# Side-chain replacements in a minibinder for shikimate kinase

The starting design is a 67-residue minibinder modelled against shikimate kinase from Actinomycetota. It lays its first strand alongside a target strand, while its second strand and first helix rest on the surrounding surface.

Target sequence: MSEHRSGAEARSSVQTSGADHVVLVGMMGSGKTRVGRQLAGRLGLAFVDSDEQIERRHGRTVREIFETDGEPAFRRLEAEALAAAVGSPARSVIAAAGGVVLDARNRELLARAGTVVWLRARPEVLATRVGDHDHRPLLGDDALGVLRRLDAERTPLYREVADAVLDVGELSPDEAAARIAELVA

Starting binder: MRRDRDVAFFYRHRFVRVRADGRNPPLIQRLLEEYERRFEAGEVASFDEALAESPYSEEEFERALAQ

Folding the sequences together gives this model.
Amino acid sequence: MSEHRSGAEARSSVQTSGADHVVLVGMMGSGKTRVGRQLAGRLGLAFVDSDEQIERRHGRTVREIFETDGEPAFRRLEAEALAAAVGSPARSVIAAAGGVVLDARNRELLARAGTVVWLRARPEVLATRVGDHDHRPLLGDDALGVLRRLDAERTPLYREVADAVLDVGELSPDEAAARIAELVA
Amino acid sequence: MRRDRDVAFFYRHRFVRVRADGRNPPLIQRLLEEYERRFEAGEVASFDEALAESPYSEEEFERALAQ
């Protein structure tokens, strides 16, 4: 049964709050994608990875976009992906890009997204993990030095948006997912 | 305008809420402050580790949480 709609413009503000999502934030190397997939499986929810969503939509890797179009263009795509994921009516586990917290508008979206969990690890731990999965354009020959700088910059922002902090340096992705599943059950 | 936000930290089998306004039991507030300092310094990797190394027993911690 279809609804008849005129082409009239919307005249009132409409709350666009989607479902009560579970959003994972944290530095590159914190395990957001692996933890997020495990968590989504445990909860029977959809899984959305912001970087994968950007790559699928644009047919290029995040690295290619960053190198070709620059960081400001990438940050716009990052913000669009977050808004789309948070605005979805289908409750999801969302692995947010590590730099998403840099933009105040994104932090406001996260505040209304549901439960935000910060997957936290020391830069030294992150450095060992990104070396195996180094697709990020911000790292150079000194991954630890870059991670320490980014960590110091972003830690207050992750704290600002987080409803919960989970230290993951000594946890497997499955262990982390189990603990978050109990938080959000 | 966003208000201050309580934050939960994982302890053993549950997340423990810590109030943003600082009105936590004194033991909880001290332990959190020490944990954050030690975590930033690389001395501990988790809240469980910090509590296990603290002068407080698990029972003292649980009693403080019940207040």
């Amino acid at each position: 049964m279809s609804e008849h709609r005129s082409g009239a413009e919307a005249r009132s503000s409409v709350q666009t709050s989607g479902a009560d999502h579970v959003v994972l934030v944290g530095m590159m190397g914190s395990g957001k994608t692996r933890v997020g997939r495990q968590l989504a499986g445990r909860l029977g929810l959809a899984f959305v990875d912001s970087d994968e969503q950007i790559e699928r939509r644009h047919g290029r890797t995040v690295r290619e976009i960053f190198e070709t179009d620059g960081e400001p263009a990438f940050r716009r795509l990052e913000a669009e992906a977050l808004a789309a994921a948070v605005g979805s009516p289908a409750r999801s586990v969302i692995a947010a890009a590590g730099g998403v917290v840099l933009d105040a508008r994104n932090r406001e979206l996260l505040a209304r997204a549901g439960t935000v969990v910060w997957l936290r690890a020391r830069p030294e731990v992150l450095a060992t993990r990104v070396g195996d999965h180094d697709h990020r354009p911000l790292l150079g020959d000194d991954a630890l030095g870059v991670l320490r700088r980014l960590d110091a910059e972003r830690t207050p922002l992750y704290r600002e948006v987080a409803d919960a902090v989970l230290d993951v340096g000594e946890l497997s992705p499955d262990e982390a997912a189990a603990r978050i599943a109990e938080l959000v059950a | 305008m966003r208000r201050d936000r309580d934050v939960a930290f994982f302890y053993r089998h549950r997340f423990v809420r810590v109030r943003a306004d600082g009105r936590n039991p004194p033991l909880i507030q001290r332990l959190l402050e020490e944990y954050e300092r030690r975590f930033e310094a690389g001395e501990v990797a988790s809240f469980d580790e910090a509590l296990a190394e603290s002068p407080y027993s698990e029972e003292e911690f649980e009693r403080a949480l019940a207040q």

All structures and changes in binding described here come from computation, not from measurement.

The binder's Ala8 forms backbone hydrogen bonds with the target's Asp163 and Val165. Nearby, binder Phe10 and Phe15 cover a patch made of target Ala164, Leu166, Arg179 and Leu183. On the binder's helix, Glu36 pairs with target Arg120 and Arg159, Tyr35 hydrogen-bonds to Arg120 and Asp167, and Phe39 lies against Arg120, Ala121, Arg122 and Asp167.

Each step makes replacements in the baseline, the best binder so far, and is judged against it.

## 1. Position 36

What happens on changing glutamate 36 to phenylalanine?

The variant is a poorer predicted binder, and the baseline stays. Glu36 forms salt bridges with target Arg120 and Arg159, which an uncharged ring cannot do. Losing that charge pairing is a likely cause, though the variant has no reliable placement on the target to inspect.

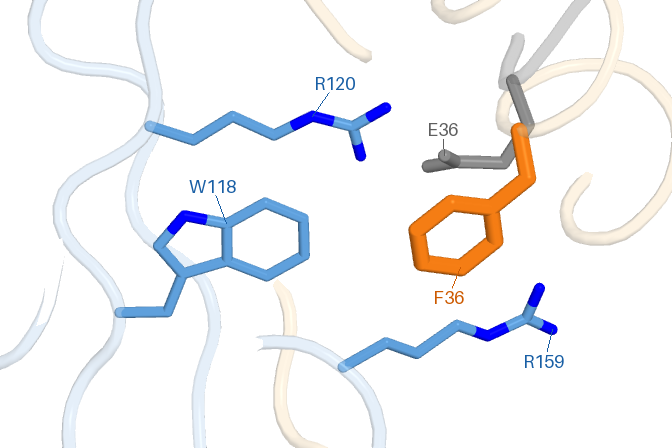
Glutamate 36 to phenylalanine, with the old side chain gray, the new one orange, and target Trp118, Arg120 and Arg159 blue. Each close-up shows one of several predicted models, with close polar atoms joined by dashes; the text counts only contacts that most of the models share.

## 2. Positions 10, 15 and 46

How does the design respond to phenylalanine 10 to tryptophan, phenylalanine 15 to proline and serine 46 to arginine?

It becomes a far better predicted binder, and all three replacements enter the baseline. Trp10 keeps the contacts with target Leu166 and Arg179, extends to Ala164, Val165 and Leu183, and hydrogen-bonds to the Arg179 backbone. Pro15 sits against target Glu182 and Leu183, giving up Phe15's contacts with Ala164 and Arg179.

Arg46 forms a salt bridge with target Glu170, where serine only grazed Asp167. Elsewhere, binder Tyr35 loses its hydrogen bond to target Arg120. This step alone cannot divide the credit among the replacements.

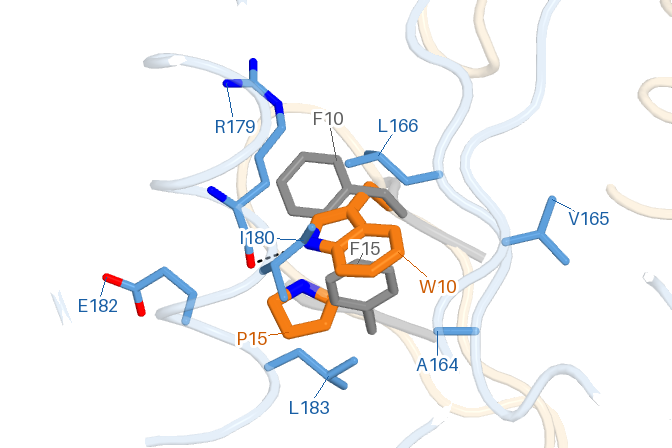
Phenylalanine 10 to tryptophan and phenylalanine 15 to proline, near target Leu166, Arg179, Glu182 and Leu183.

## 3. Position 8

What comes of changing alanine 8 to glycine?

Predicted binding is about the same, so alanine stays. Gly8 loses the packing against target Ala164 but keeps the hydrogen bonds to Asp163 and Val165. These run between backbones, which probably explains why the methyl group is dispensable.

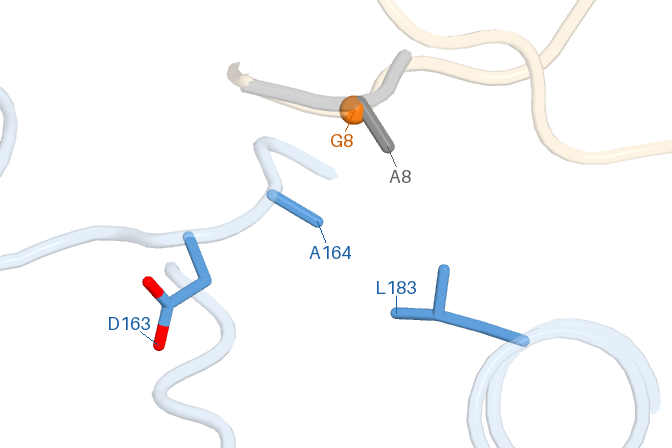
Alanine 8 to glycine, beside target Asp163, Ala164 and Leu183.

## 4. Position 10

What is the effect of returning tryptophan 10 to phenylalanine?

The result is a far poorer predicted binder, and tryptophan is retained. Phe10 still touches target Val165, Leu166, Arg179 and Leu183, but loses Ala164 and the hydrogen bond to the Arg179 backbone. This single replacement shows that Trp10 matters, most likely because its broader ring covers more of the patch and carries an NH donor that phenylalanine lacks.

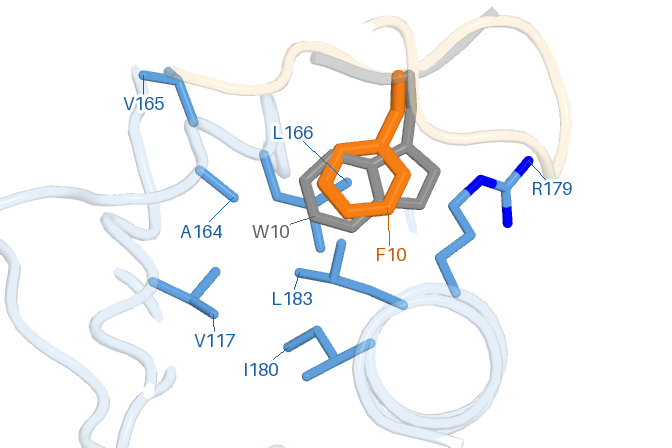
Tryptophan 10 to phenylalanine, among target Ala164, Val165, Leu166, Arg179 and Leu183.

## 5. Position 12

How does arginine 12 to lysine fare?

It gives a better predicted binder, which becomes the baseline. Arg12 bonds through its backbone to target Arg179, whereas Lys12 only brushes that residue. Binder His13 gains a hydrogen bond to Arg179, and binder Arg5 loses one to the backbone of target Ala111. The loop may settle differently, but these contacts do not clearly explain the gain.

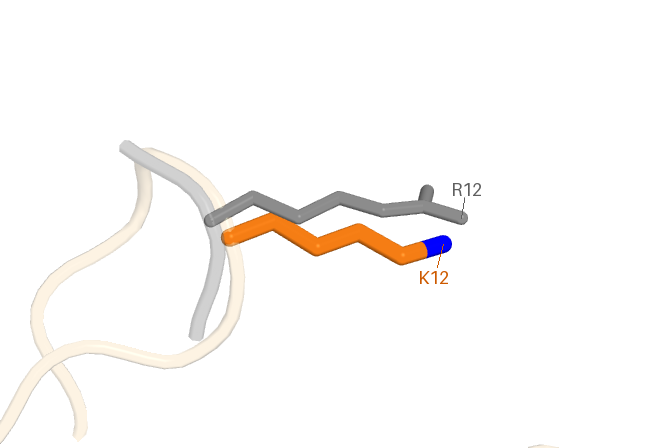
Arginine 12 to lysine, with no target residue near enough to be drawn.

## 6. Position 32

What does leucine 32 to tyrosine do?

The variant is about as good a predicted binder as the baseline and is not kept. Neither side chain makes lasting contact with the target. Binder Lys12 gains a backbone hydrogen bond to target Arg179 and binder Ala45 leaves target Glu170, with little net effect.

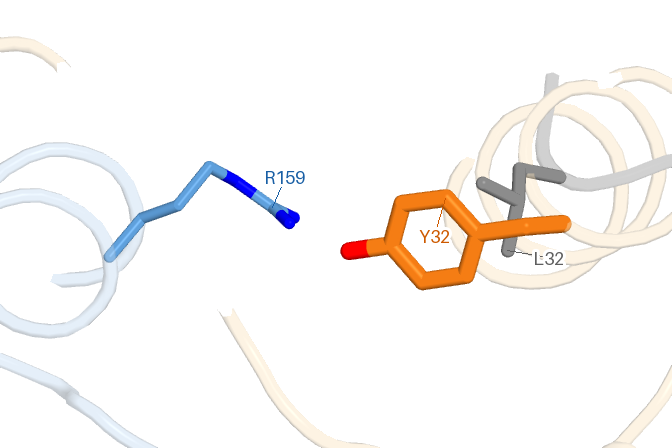
Leucine 32 to tyrosine, shown with target Arg159.

## 7. Positions 3, 8 and 9

What follows from arginine 3 to histidine, alanine 8 to valine and phenylalanine 9 to isoleucine?

Together they make a far poorer predicted binder, and none is carried forward. His3 gains contact with target Arg159, Val8 keeps the strand pairing and reaches target Leu183, and Ile9 skims target Val165 as Phe9 did. Binder Val7 also meets target Ala164. The contacts do not explain the loss, a reminder that touching more of the target need not improve a design.

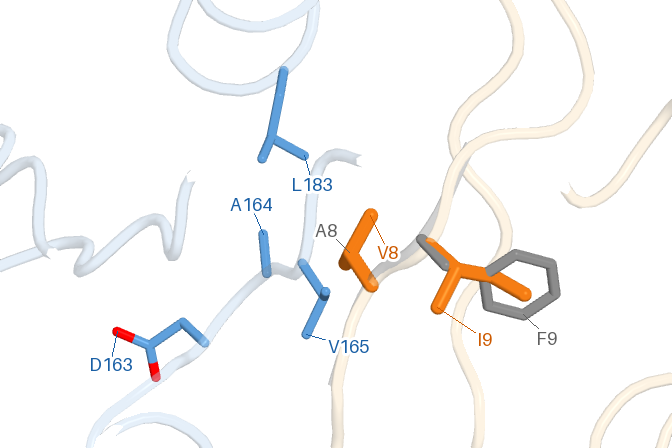
Alanine 8 to valine and phenylalanine 9 to isoleucine, with target Asp163, Ala164, Val165 and Leu183.

## 8. Positions 9, 15 and 40

How do phenylalanine 9 to methionine, proline 15 to tyrosine and glutamate 40 to threonine combine?

They yield a far poorer predicted binder, so the baseline holds. The variant cannot be placed with confidence. In the baseline, Phe9 hardly meets the target, Pro15 rests on target Glu182 and Leu183, and Glu40 pairs with target Arg159. Disturbing either of the latter sites could hurt, but no replacement can be singled out.

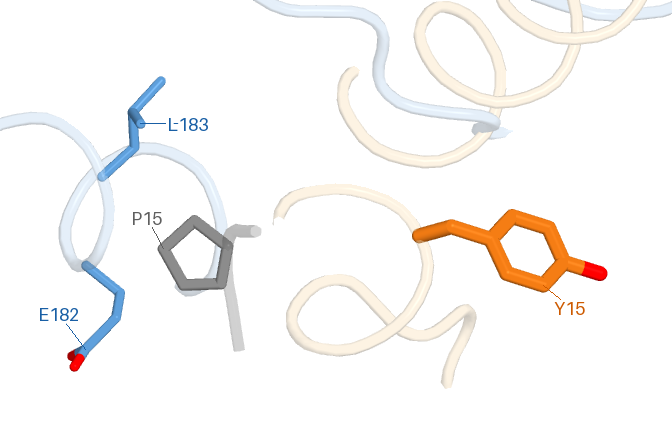
Proline 15 to tyrosine near target Glu182 and Leu183, with the variant laid onto the earlier design's pose.

## 9. Position 5

What happens with arginine 5 to methionine?

Predicted binding is essentially unchanged, and arginine remains. The salt bridge to target Asp163 disappears and Met5 finds no stable partner, while binder Phe39 gains a backbone hydrogen bond to target Arg122. The salt bridge may be worth little, or the new bond may offset its loss.

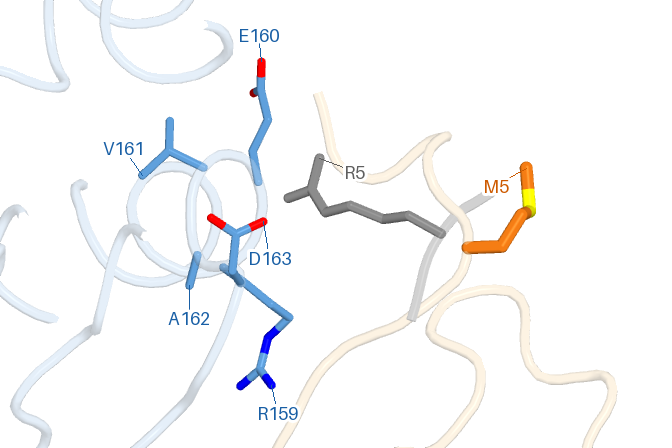
Arginine 5 to methionine, beside the target stretch from Arg159 to Asp163.

## 10. Positions 10, 12 and 39

Where do tryptophan 10 to phenylalanine, lysine 12 to arginine and phenylalanine 39 to tyrosine leave the design?

It is a far poorer predicted binder and is set aside. Phe10 touches the same target residues as tryptophan but lacks the hydrogen bond to the Arg179 backbone. Arg12 regains its own backbone bond to Arg179, and Tyr39 loses target Ala121. Binder His13, Pro15 and Glu40 also lose interactions with target Arg179, Glu182 and Arg159, respectively.

Steps 4 and 5 suggest that the two reversions account for much of the drop.

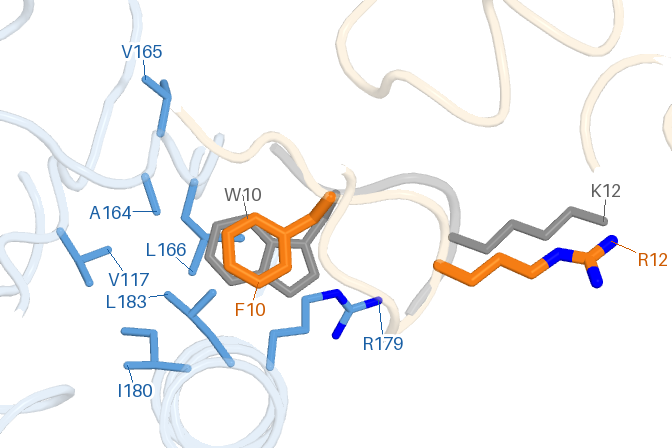
Tryptophan 10 to phenylalanine and lysine 12 to arginine, with target Ala164, Leu166, Arg179 and Leu183.

## 11. Position 44

What results from valine 44 to glutamine?

This is a poorer predicted binder, so valine stays. Val44 grazes target Arg122, and Gln44 has no consistent contact. Binder Glu40 loses its salt bridge to target Arg159 and binder Ala45 leaves Glu170, although Val7 and Phe9 gain packing along the target strand. The loop may shift, but the cause is uncertain.

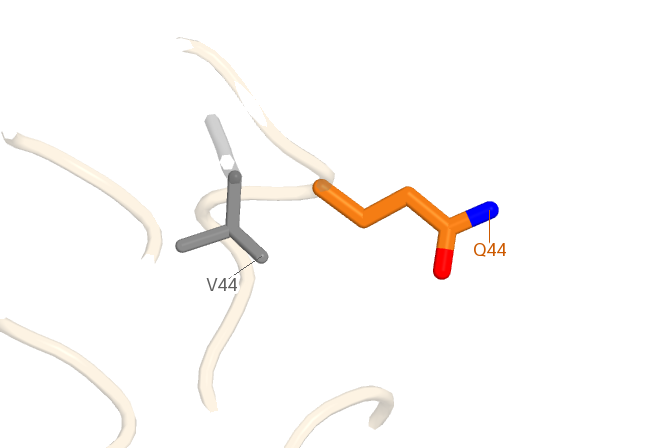
Valine 44 to glutamine, with no target residue close enough to show.

## 12. Positions 15, 17 and 43

What is the outcome of proline 15 to tyrosine, arginine 17 to leucine and glutamate 43 to asparagine?

A far poorer predicted binder emerges, and the baseline stands. There is no dependable model of the new interface. Of the old residues, only Pro15 sits firmly on the target: Arg17 just reaches target Leu183, and Glu43 has no steady partner. Tyr15 is shared with step 8, making it a suspect, though neither step isolates it.

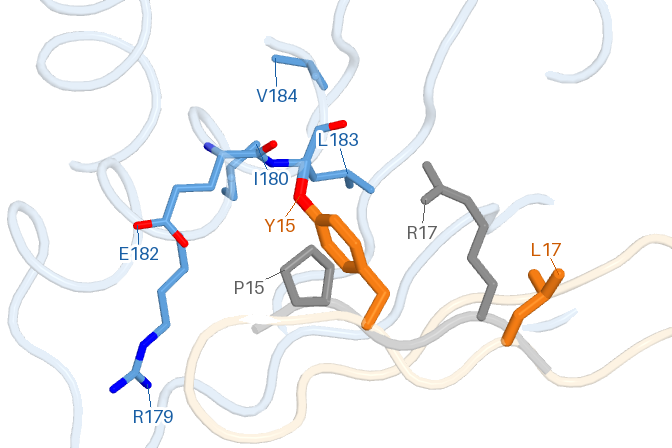
Proline 15 to tyrosine and arginine 17 to leucine, near target Arg179, Glu182 and Leu183.

## 13. Position 1

How does methionine 1 to arginine compare?

It is neither a better nor a poorer predicted binder to any clear degree, and methionine is kept. The terminal residue trades contact with target Glu108 for Ala111. Binder Glu40 also loses its salt bridge to target Arg159, suggesting that this pairing is not essential.

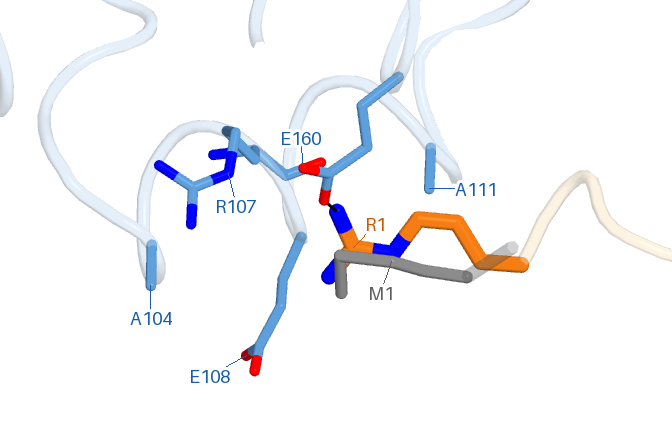
Methionine 1 to arginine, near target Arg107, Glu108 and Ala111.

## 14. Position 15

What does proline 15 to arginine bring?

The variant is a far poorer predicted binder, and proline remains. Although arginine could in principle pair with target Glu182, no trustworthy bound arrangement appears. A nonpolar residue may suit the spot beside target Leu183 better, which would fit proline and the original phenylalanine both packing there while the arginine and tyrosine variants fare badly.

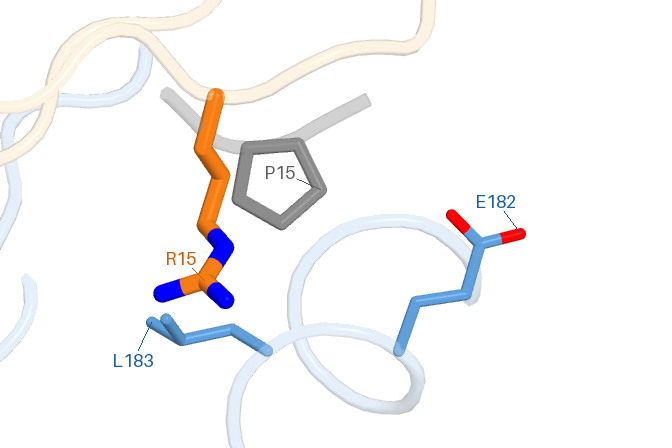
Proline 15 to arginine, beside target Glu182 and Leu183.

## 15. Positions 8, 32 and 46

What comes of alanine 8 to asparagine, leucine 32 to tyrosine and arginine 46 to serine?

The combination is a better predicted binder and becomes the baseline. Asn8 preserves the strand pairing and the contact with target Ala164, adds a side-chain hydrogen bond to the Asp163 backbone, and reaches Leu183. Tyr32 stays off the interface, and Ser46 gives up the salt bridge to target Glu170. Binder Lys12 replaces His13 in hydrogen-bonding to target Arg179, and binder Ala45 leaves Glu170.

Asn8 is a plausible contributor, since Tyr32 alone changes little in step 6, but its effect is not separated from the others.

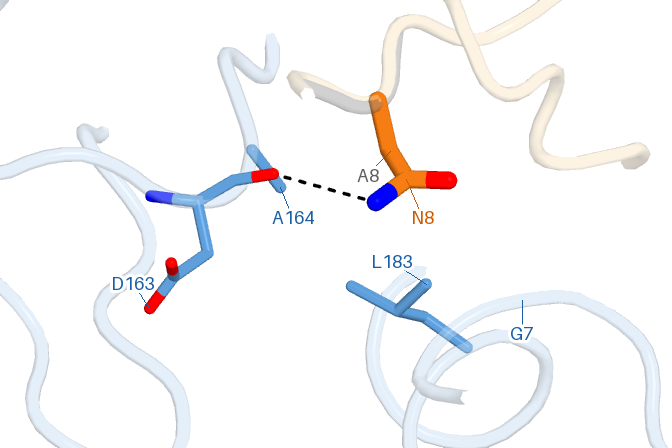
Alanine 8 to asparagine, with target Asp163, Ala164 and Leu183.

## 16. Positions 1, 3 and 39

How do methionine 1 to aspartate, arginine 3 to tyrosine and phenylalanine 39 to tyrosine fare together?

They give a comparable predicted binder and are not adopted. Position 1 has no steady contact before or after, and Tyr3 gains packing against target Glu160. Tyr39 loses packing against target Ala121 and Arg122, but keeps Arg120, Asp167 and its backbone hydrogen bond to Arg122. Either aromatic ring seems acceptable here.

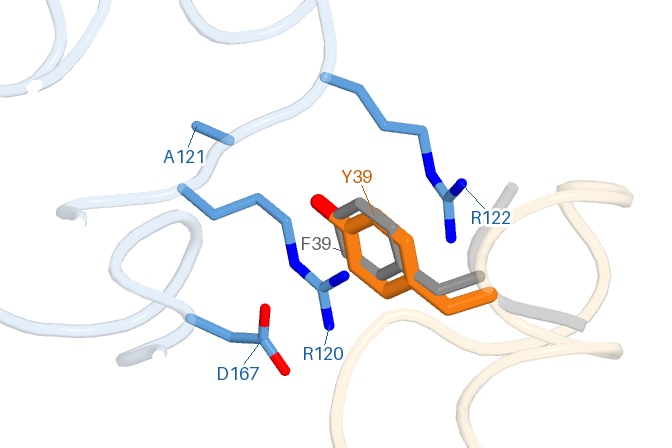
Phenylalanine 39 to tyrosine, among target Arg120, Ala121, Arg122 and Asp167.

## 17. Positions 1, 13 and 39

What happens with methionine 1 to histidine, histidine 13 to tyrosine and phenylalanine 39 to glutamate?

The design is a far poorer predicted binder, leaving the baseline in place. His1 makes no lasting contact, and Tyr13 only skims target Arg179 and Glu182, where His13 rested on Arg179. Glu39 forms salt bridges with target Arg120 and Arg159 but loses Ala121, Arg122 and Asp167, the last of which binder Ser46 now packs against. The new charge pairs may not make up for the ring, although Tyr13 could share the blame.

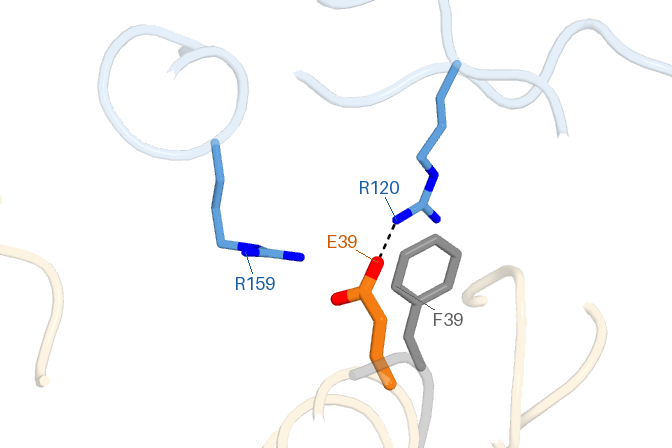
Phenylalanine 39 to glutamate near target Arg120 and Arg159, with the old binder laid onto the new pose.

## The resulting design

The best design overall comes from step 15 and is a far better predicted binder than the start. It carries Asn8, Trp10, Lys12, Pro15 and Tyr32, with position 46 back at serine.

Final binder: MRRDRDVNFWYKHRPVRVRADGRNPPLIQRLYEEYERRFEAGEVASFDEALAESPYSEEEFERALAQ

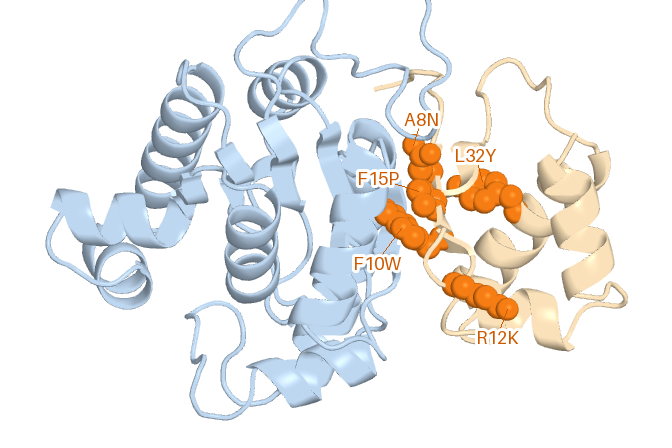
The whole final complex, with the target pale blue, the binder pale orange and side chains that differ from the start as orange spheres.

## What this target wants from a binder

The predictions favor a binder strand paired with target Asp163 and Val165, anchored by tryptophan at position 10. Its ring covers the patch around target Leu166 and Leu183 and donates a hydrogen bond to the Arg179 backbone. On the binder, position 8 tolerates alanine or glycine and holds asparagine in the best design, lysine is preferred to arginine at 12, and proline suits 15.

On the binder's helix, the predictions favor glutamate at 36, facing target Arg120 and Arg159, and probably an aromatic ring at 39. Tyr35 hydrogen-bonds to target Arg120 and Asp167, though its importance is untested.

The single replacements they disfavor are phenylalanine at 10 or 36, arginine at 15 and glutamine at 44. Valine at 8, tyrosine at 15 and glutamate at 39 also warrant caution, although each appears only alongside other replacements.